Mutating an antibody Fv against a DUF3795 domain-containing protein

The starting design is an antibody Fv set against a DUF3795 domain-containing protein from Bacillota, possibly one domain of it. All structures and binding outcomes here are in silico predictions, and none is measured. HC and LC are the binder's heavy and light chains, each numbered sequentially.

Target: MSSKGFGYCGLACDYCQDNPNCVGCKKGGCPEKEACKNYQCCTSKNYKYCFECPDFPCEDSILHKLRIRTFCQYIQRYGEEDLKKHLEENCKKGIVYHYQNKHIGDYDQFDTENEIIEFIKNGRK

Starting design: VH: QVQLVQSGAEVKKPGASVKVSCKAFGYTDDDYKMHWVRQAPGQGLEWVGWILVAIGRTRYAQKFQGRVTMTRDTSISTAYMELSRLRSDDTAVYYCARADDRLYNAFSSWGQGTMVTVSS VL: DIQMTQSPSSVSASVGDRVTIACQASQYIDGYLNWYQQRPGKAPQLLIYKASNLQSGVPSRFSGSGSGTDFTLTINSLQPEDFATYYCQQTYTSYRTFGGGTKLEIK

Computed backbone of the complex, before any changes:
């Protein structure tokens, strides 16, 4: 079973519905990689994630979305393995990353980074 | 530039309901939250709740839980707030406001306000 | 809920003056505080977001500072159009709360 991992921006690619042909940022990227500011920036500067940039979060990118920049910050604070584990546990509880045919899900119901971080850890709506 | 245009003033009797509309012009993406804020005459601002327009998920201030219902019609880019069992202290201007993720969910666009008067 | 206390409740000042408005949160809110201006008969307008960031189109005579619980809005070189009521708002929780407002009257 091949995991796509997380995007440089913090997108949880294994749960994303937007690009089913994507292999993951660190495995060659998605078909849209040439237009993706986060992919182009991180690969050119050899960053593992956008949070390594002193200008993080760059708002002219997907990082303007609260969920995305929060997931990136979560990886910075707690590591990608911790995020992967909690997302898997939350998925088993019926928590949805993207609703069918939408770019939002249960992680988007909050207004603050701290609420999303707490929700990642505990999975309570 | 997003512009929000609200429905006109309402005069209601106690016990009735009111439904205020808020139509968005400009950017047509529906994955944002529309907030509602009210202001009684001579008073400050009071948050009522929000609706996540794309899917209709809501969150209400506890004070309004059970009396307020927020809905939307994405085909006409319009959000609605309905307040039931009206009483005189519900008399206020009701604003819609769009939260902007780029501004850390600050309210970057506001409707012009809808005066709701509740009197016997 | 997080209570937001503004002071003063009103202030009178002259054109050209420097005015400072304070906002205090009842608990830690990091920098998640916004400032709005409301002119008589109009909807509020965003001035400052996340404590110190100036919204596009807002004159540079407006500035915000603070973190934690204590925040300040400063207006340098007050102009006649700055006659308005100013509100702070916390966004640290999803249950938004506003300060009580500060009415600025121009002499």
């Amino acid at each position: 079973m091949s995991s796509k991992g997380f995007g440089y921006c913090g997108l949880a690619c294994d749960y994303c519905q937007d690009n089913p042909n994507c292999v993951g940022c660190k495995k060659g990227g998605c078909p849209e990689k040439e237009a993706c500011k986060n992919y182009q920036c991180c690969t050119s500067k050899n960053y593992k994630y956008c949070f390594e940039c002193p200008d993080f979060p760059c708002e002219d990118s997907i990082l303007h979305k609260l969920r995305i920049r929060t997931f990136c910050q979560y990886i910075q604070r707690y590591g990608e393995e911790d995020l992967k584990k909690h997302l898997e546990e939350n998925c088993k509880k019926g928590i949805v990353y993207h609703y069918q045919n939408k770019h939002i899900g249960d992680y988007d119901q909050f207004d603050t980074e701290n609420e999303i971080i707490e929700f990642i850890k505990n999975g309570r709506k | 530039q997003v512009q929000l245009v609200q429905s006109g003033a309402e005069v209601k009797k106690p016990g009735a309901s009111v439904k205020v509309s808020c139509k968005a012009f400009g950017y047509t993406d529906d994955d944002y939250k529309m907030h509602w804020v009210r202001q009684a005459p001579g008073q400050g601002l009071e948050w009522v709740g929000w609706i996540l327009v794309a899917i209709g998920r809501t969150r209400y201030a506890q004070k309004f839980q059970g009396r307020v219902t927020m809905t939307r019609d994405t085909s006409i880019s319009t959000a609605y707030m309905e307040l039931s069992r009206l009483r005189s202290d519900d008399t206020a201007v009701y604003y819609c406001a769009r939260a902007d993720d780029r501004l850390y969910n600050a309210f970057s666009s506001w409707g012009q306000g809808t005066m709701v008067t509740v009197s016997s | 809920d997080i209570q937001m206390t503004q002071s003063p409740s009103s202030v009178s000042a002259s054109v050209g003056d420097r005015v400072t408005i304070a906002c205090q949160a009842s608990q830690y809110i990091d920098g998640y505080l916004n400032w709005y201006q409301q002119r008589p008969g109009k909807a509020p307008q965003l001035l400052i977001y996340k404590a110190s960031n100036l919204q596009s189109g807002v004159p540079s005579r407006f500035s915000g500072s603070g973190s934690g619980t204590d925040f300040t809005l400063t207006i340098n070189s007050l102009q006649p159009e700055d006659f308005a009521t100013y509100y702070c708002q916390q966004t640290y929780t999803s249950y938004r709360t506003f300060g009580g407002g500060t009415k600025l009257e121009i002499k």

The Fv sits over an acidic target loop running from Asp108 to Thr112. Target Asp111 forms salt bridges with HC Lys33 and LC Arg96 and hydrogen bonds with HC Trp50 and HC Asn105. Around it, HC Asp31 pairs with target Lys65 and HC Arg59 with target Glu115. CDR-H2 covers target Tyr99 and Ile104, while CDR-H3 rests against target His64 and Arg69.

The first mutant, HC Tyr104 to Arg, comes out level with the start in the prediction. This CDR-H3 tyrosine lies against target Arg69, so arginine puts two positive charges close together. A new contact between HC Asp101 and target His64 may offset the repulsion. The start remains the incumbent.

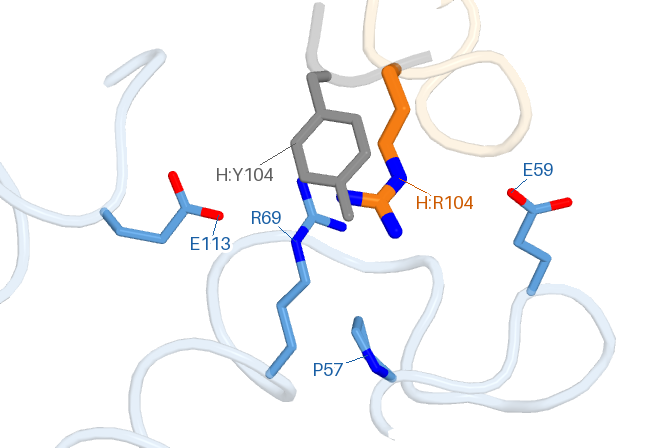
HC Tyr104 to Arg near target Pro57, Glu59 and Arg69, with the old side chain gray, the new one orange and target residues blue. Dashes in these pictures mark polar contacts in a single prediction; the text follows the consensus of the predictions, so the two can differ.

HC Lys33 to Phe is favored by the calculation and becomes the incumbent. The CDR-H1 lysine forms a salt bridge with target Asp111 and hydrogen bonds to the backbone of target Asp108 and Phe110. Phenylalanine gives these up and simply leans on Asp111. Plausibly the ring fills the space without the cost of stripping water from a charged amine.

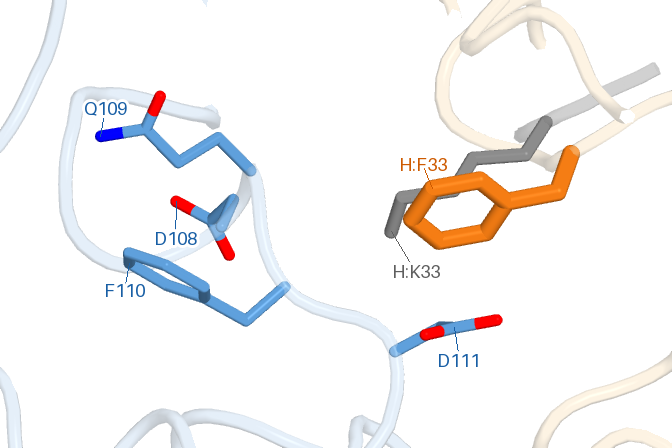
HC Lys33 to Phe beside target Asp108, Gln109, Phe110 and Asp111.

HC Phe33 to Asn comes out far behind in the prediction. The ring that meets target Asp111 is gone, and the mutant cannot be placed reliably on the target. A small polar amide may leave this central space poorly filled. HC Phe33 stays.

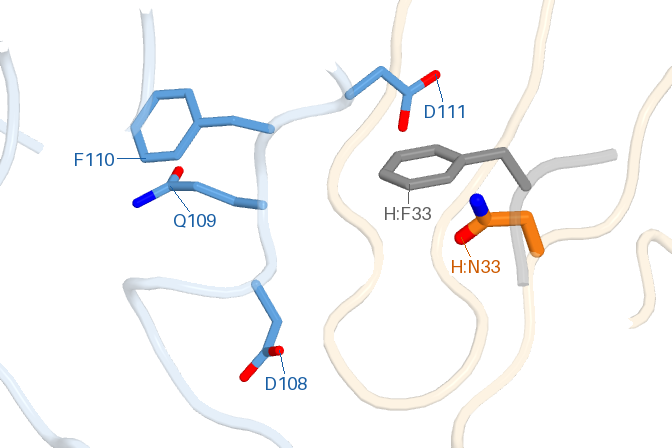
HC Phe33 to Asn with target Asp108 through Asp111.

HC His35 to Tyr leaves the prediction about where it was. Histidine at this CDR-H1 position only grazes target Asp111, whereas the longer tyrosine hydrogen bonds to it. That aspartate already has several partners, so another may add little. The incumbent keeps histidine.

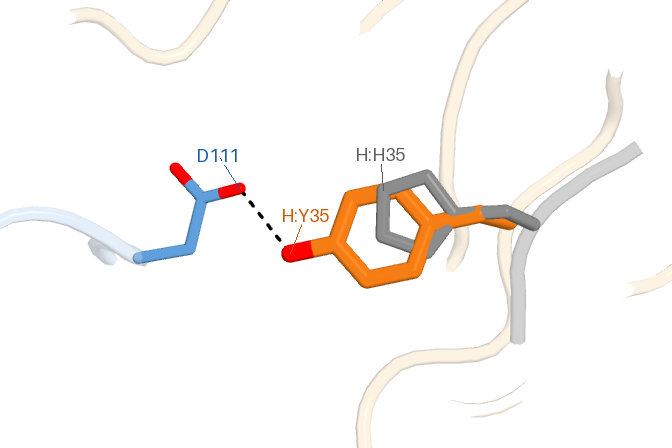
HC His35 to Tyr next to target Asp111.

With HC Ile55 to Leu, the mutant comes out ahead in the prediction. In CDR-H2, isoleucine touches target Tyr99, while leucine reaches target Ile104 as well. Moving the branch point outward seems to fit this hydrophobic patch better. The incumbent now carries HC Phe33 and Leu55.

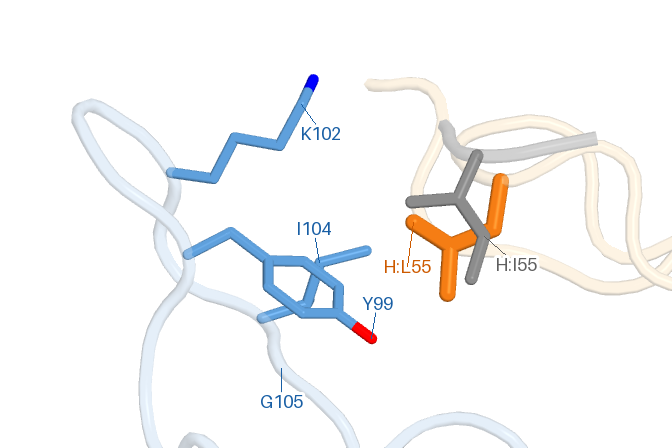
HC Ile55 to Leu among target Tyr99, Lys102, Ile104 and Gly105.

A mutant combining HC Phe33 to Trp, HC Tyr104 to Leu, HC Asn105 to Lys and LC Ser94 to Asn is strongly disfavored by the calculation. In the incumbent, HC Phe33 lies against target Phe110 and Asp111, HC Asn105 and LC Ser94 hydrogen bond to that aspartate, and HC Tyr104 meets target Arg69. Larger side chains could crowd the aspartate, but no dependable structure emerges and no single mutation can be blamed. None is kept.

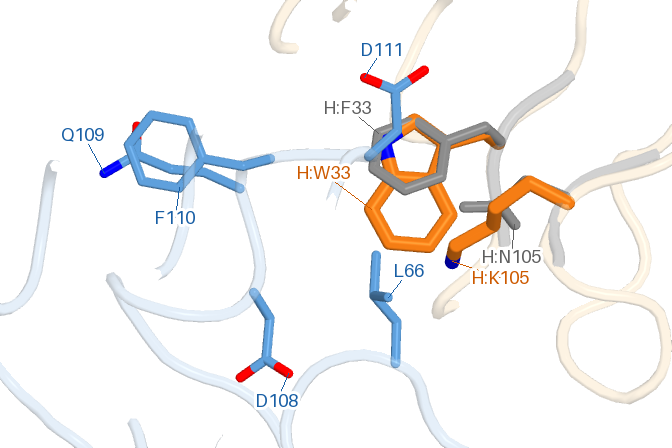
HC Phe33 to Trp and HC Asn105 to Lys, laid onto the incumbent's pose near target Leu66 and Asp108 through Asp111.

LC Tyr92 to Phe is neither favored nor disfavored by the calculation. This CDR-L3 residue loses its hydrogen bond to target Asn114 and now only brushes that residue and target Thr112. The bond appears dispensable, and the incumbent stands.

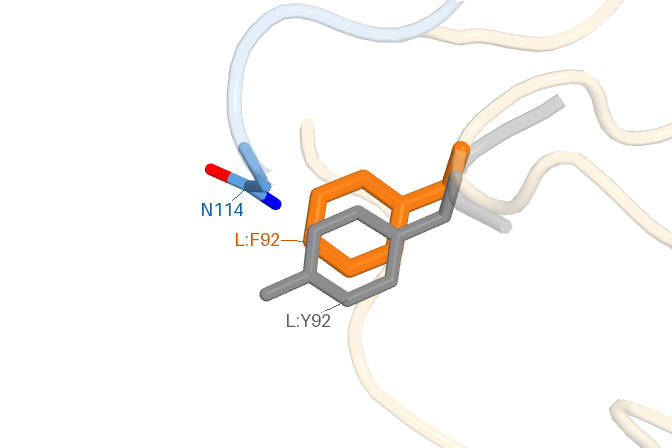
LC Tyr92 to Phe beside target Asn114.

Together, HC Phe33 to Arg, HC Leu55 to Pro, HC Arg57 to Lys and HC Arg59 to His fall far behind in the prediction and are dropped. They replace both residues adopted so far, along with HC Arg57, which hydrogen bonds to target Gln109, and HC Arg59, which pairs with target Glu115. Short, mostly neutral histidine is a poor salt-bridge partner, and proline may distort CDR-H2. With the mutant's placement uncertain, these remain guesses.

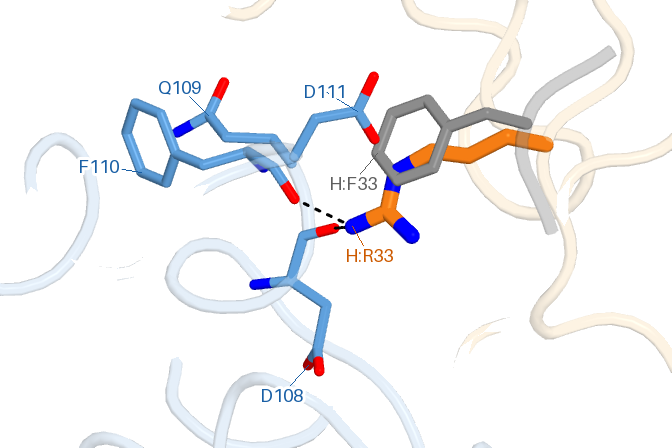
HC Phe33 to Arg with target Asp108 through Asp111.

The set HC Asp101 to Lys, HC Arg102 to Phe, HC Tyr104 to Phe and LC Ser94 to Asn is heavily disfavored by the calculation. The original CDR-H3 residues contact target His64 and Arg69, and the serine bonds to target Asp111. The new contacts cannot be read with confidence. Turning an acid into a base near target Lys65 and Arg69 may cause repulsion, though that change is not tested alone. The incumbent holds.

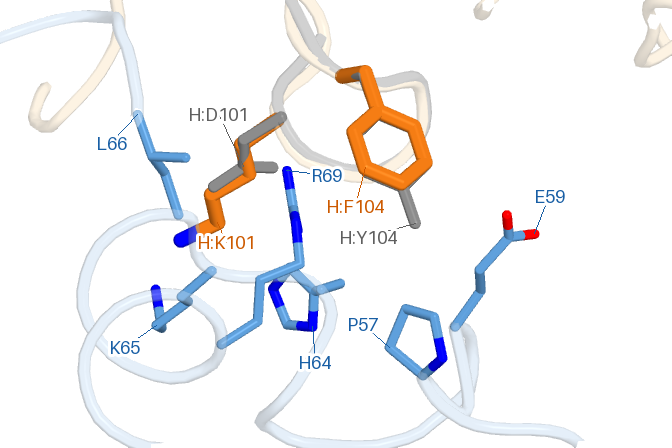
HC Tyr104 to Phe and HC Asp101 to Lys, overlaid on the incumbent's pose near target His64, Lys65 and Arg69.

For LC Gln55 to His, the prediction is essentially unchanged. Neither side chain at this CDR-L2 position keeps a consistent contact with the target, which probably explains the tie. Glutamine stays.

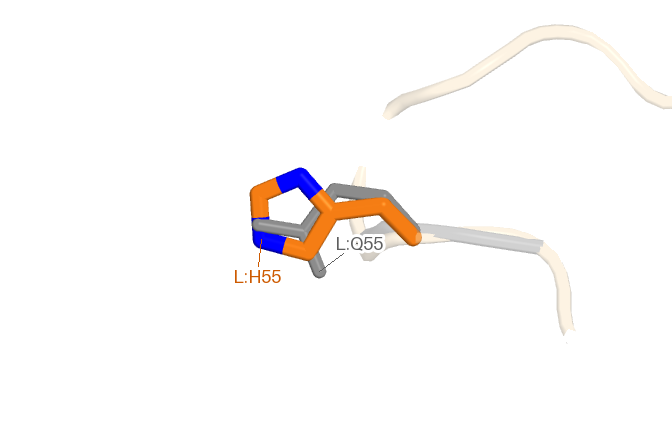
LC Gln55 to His, with the old binder laid onto the new pose and no target residue near enough to draw.

LC Tyr32 to Asp ties with the incumbent in the prediction and is not adopted. The CDR-L1 tyrosine hydrogen bonds to target Glu113, while aspartate makes no lasting contact. The bond seems to matter little, and the short acid may sit too far away to repel the glutamate.

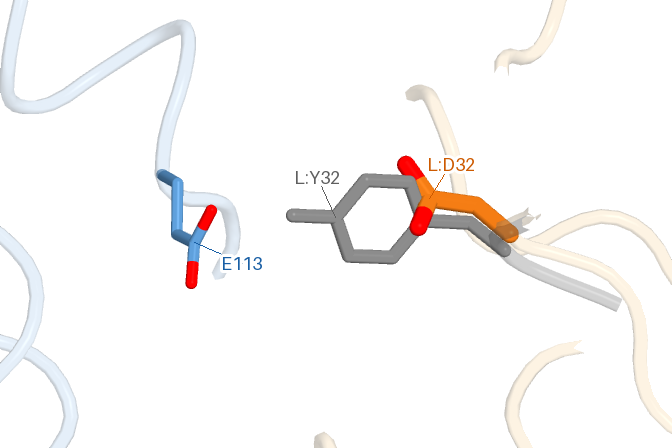
LC Tyr32 to Asp with target Glu113.

Combining HC Leu52 to Tyr, HC Arg102 to Gln, LC Thr93 to Asn and LC Ser94 to Asn puts the mutant far behind in the prediction. The leucine and threonine hardly reach the target, whereas the arginine rests on target His64 and the serine bonds to target Asp111. No trustworthy pose explains the loss, and the incumbent stays. LC Asn94 recurs in three strongly disfavored mutants, which makes it a suspect without isolating it.

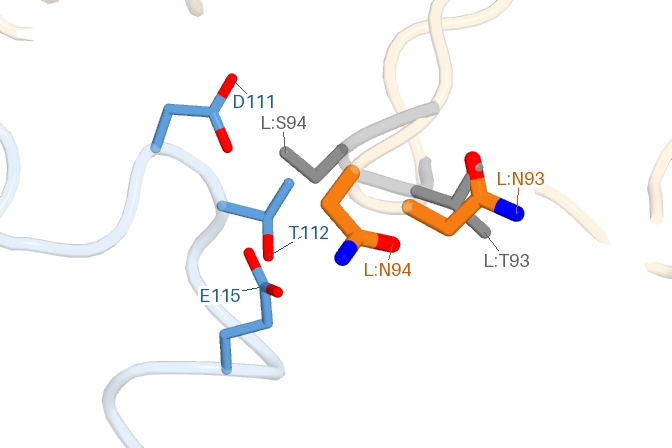
LC Ser94 to Asn and LC Thr93 to Asn, placed on the incumbent's pose by target Asp111, Thr112 and Glu115.

HC Phe33 to Tyr is sharply disfavored by the calculation. The ring still meets target Asp111, and tyrosine adds hydrogen bonds to the backbone of target Asp108 and Phe110, so the contacts alone do not explain the drop. Lysine makes those bonds too and also trails phenylalanine, suggesting that burying a polar group here costs more than it returns. Phenylalanine is retained.

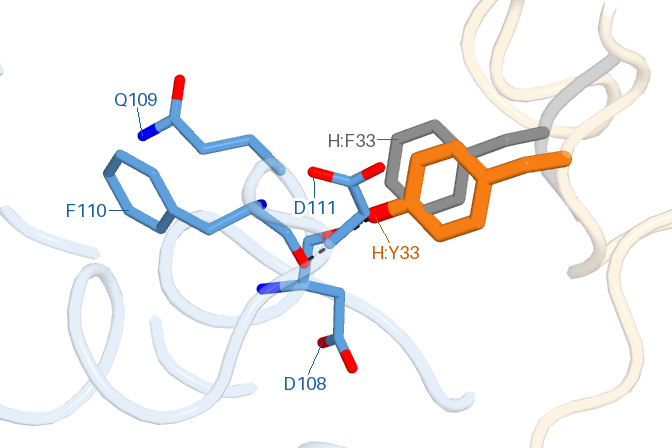
HC Phe33 to Tyr against target Asp108 through Asp111.

A mutant with HC Leu52 to Tyr, HC Asp101 to Glu, LC Tyr32 to Glu and LC Tyr92 to Phe comes out ahead in the prediction and becomes the incumbent. HC Tyr52 settles against target Asp108 and Gln109, which leucine only skims. HC Glu101 trades aspartate's contacts with target His64 and Arg69 for a salt bridge to target Lys65 and a hydrogen bond to the backbone of target Leu66. In CDR-H2, HC Leu55 exchanges target Ile104 for Gln109. The LC mutations give up hydrogen bonds to target Glu113 and Asn114, losses that are neutral in the single mutants. The longer reach of the HC side chains is thus the likelier source of the gain, though neither is tested alone.

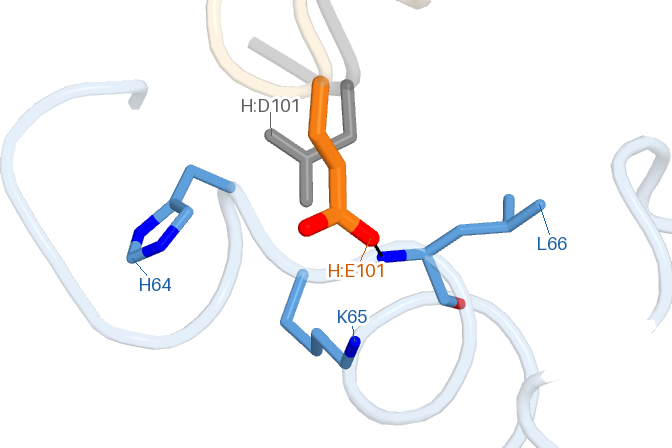
HC Asp101 to Glu beside target His64, Lys65 and Leu66.

This incumbent is the best design overall, carrying HC Phe33, Tyr52, Leu55 and Glu101 with LC Glu32 and Phe92. It finishes far ahead of the start in the prediction, with moderate confidence in the modelled interface.

Final design: VH: QVQLVQSGAEVKKPGASVKVSCKAFGYTDDDYFMHWVRQAPGQGLEWVGWIYVALGRTRYAQKFQGRVTMTRDTSISTAYMELSRLRSDDTAVYYCARADERLYNAFSSWGQGTMVTVSS VL: DIQMTQSPSSVSASVGDRVTIACQASQYIDGELNWYQQRPGKAPQLLIYKASNLQSGVPSRFSGSGSGTDFTLTINSLQPEDFATYYCQQTFTSYRTFGGGTKLEIK

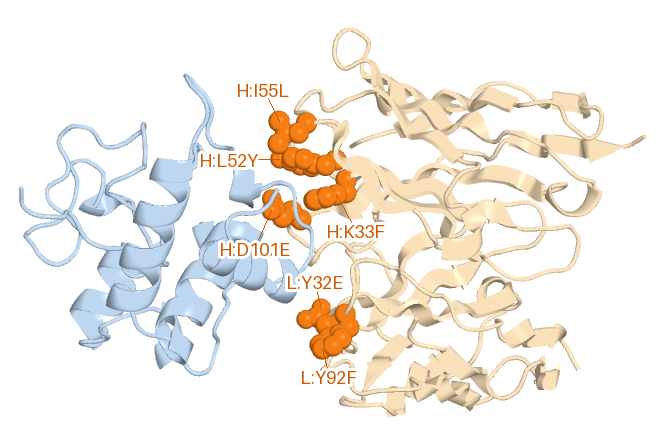
The final complex, with the target pale blue, the binder pale orange and side chains that differ from the start as orange spheres.

Against this target, the predictions favor a binder that surrounds target Asp111 with a nonpolar ring, HC Phe33, and with bonding partners at HC Trp50, LC Ser94 and LC Arg96. They prefer leucine to isoleucine at HC 55 beside target Tyr99. As part of a combination, they favor tyrosine at HC 52 and a long acid at HC 101, which joins HC Asp31 at target Lys65. The best design also keeps HC Arg59 paired with target Glu115 and HC Arg102 against target His64. HC 35 and 104 and LC 32, 55 and 92 each tolerate the single change tried. Asparagine and tyrosine at HC 33 are the clearest things to avoid. Tryptophan or arginine there, lysine at HC 101 and asparagine at LC 94 are suspect, but only from combined mutants.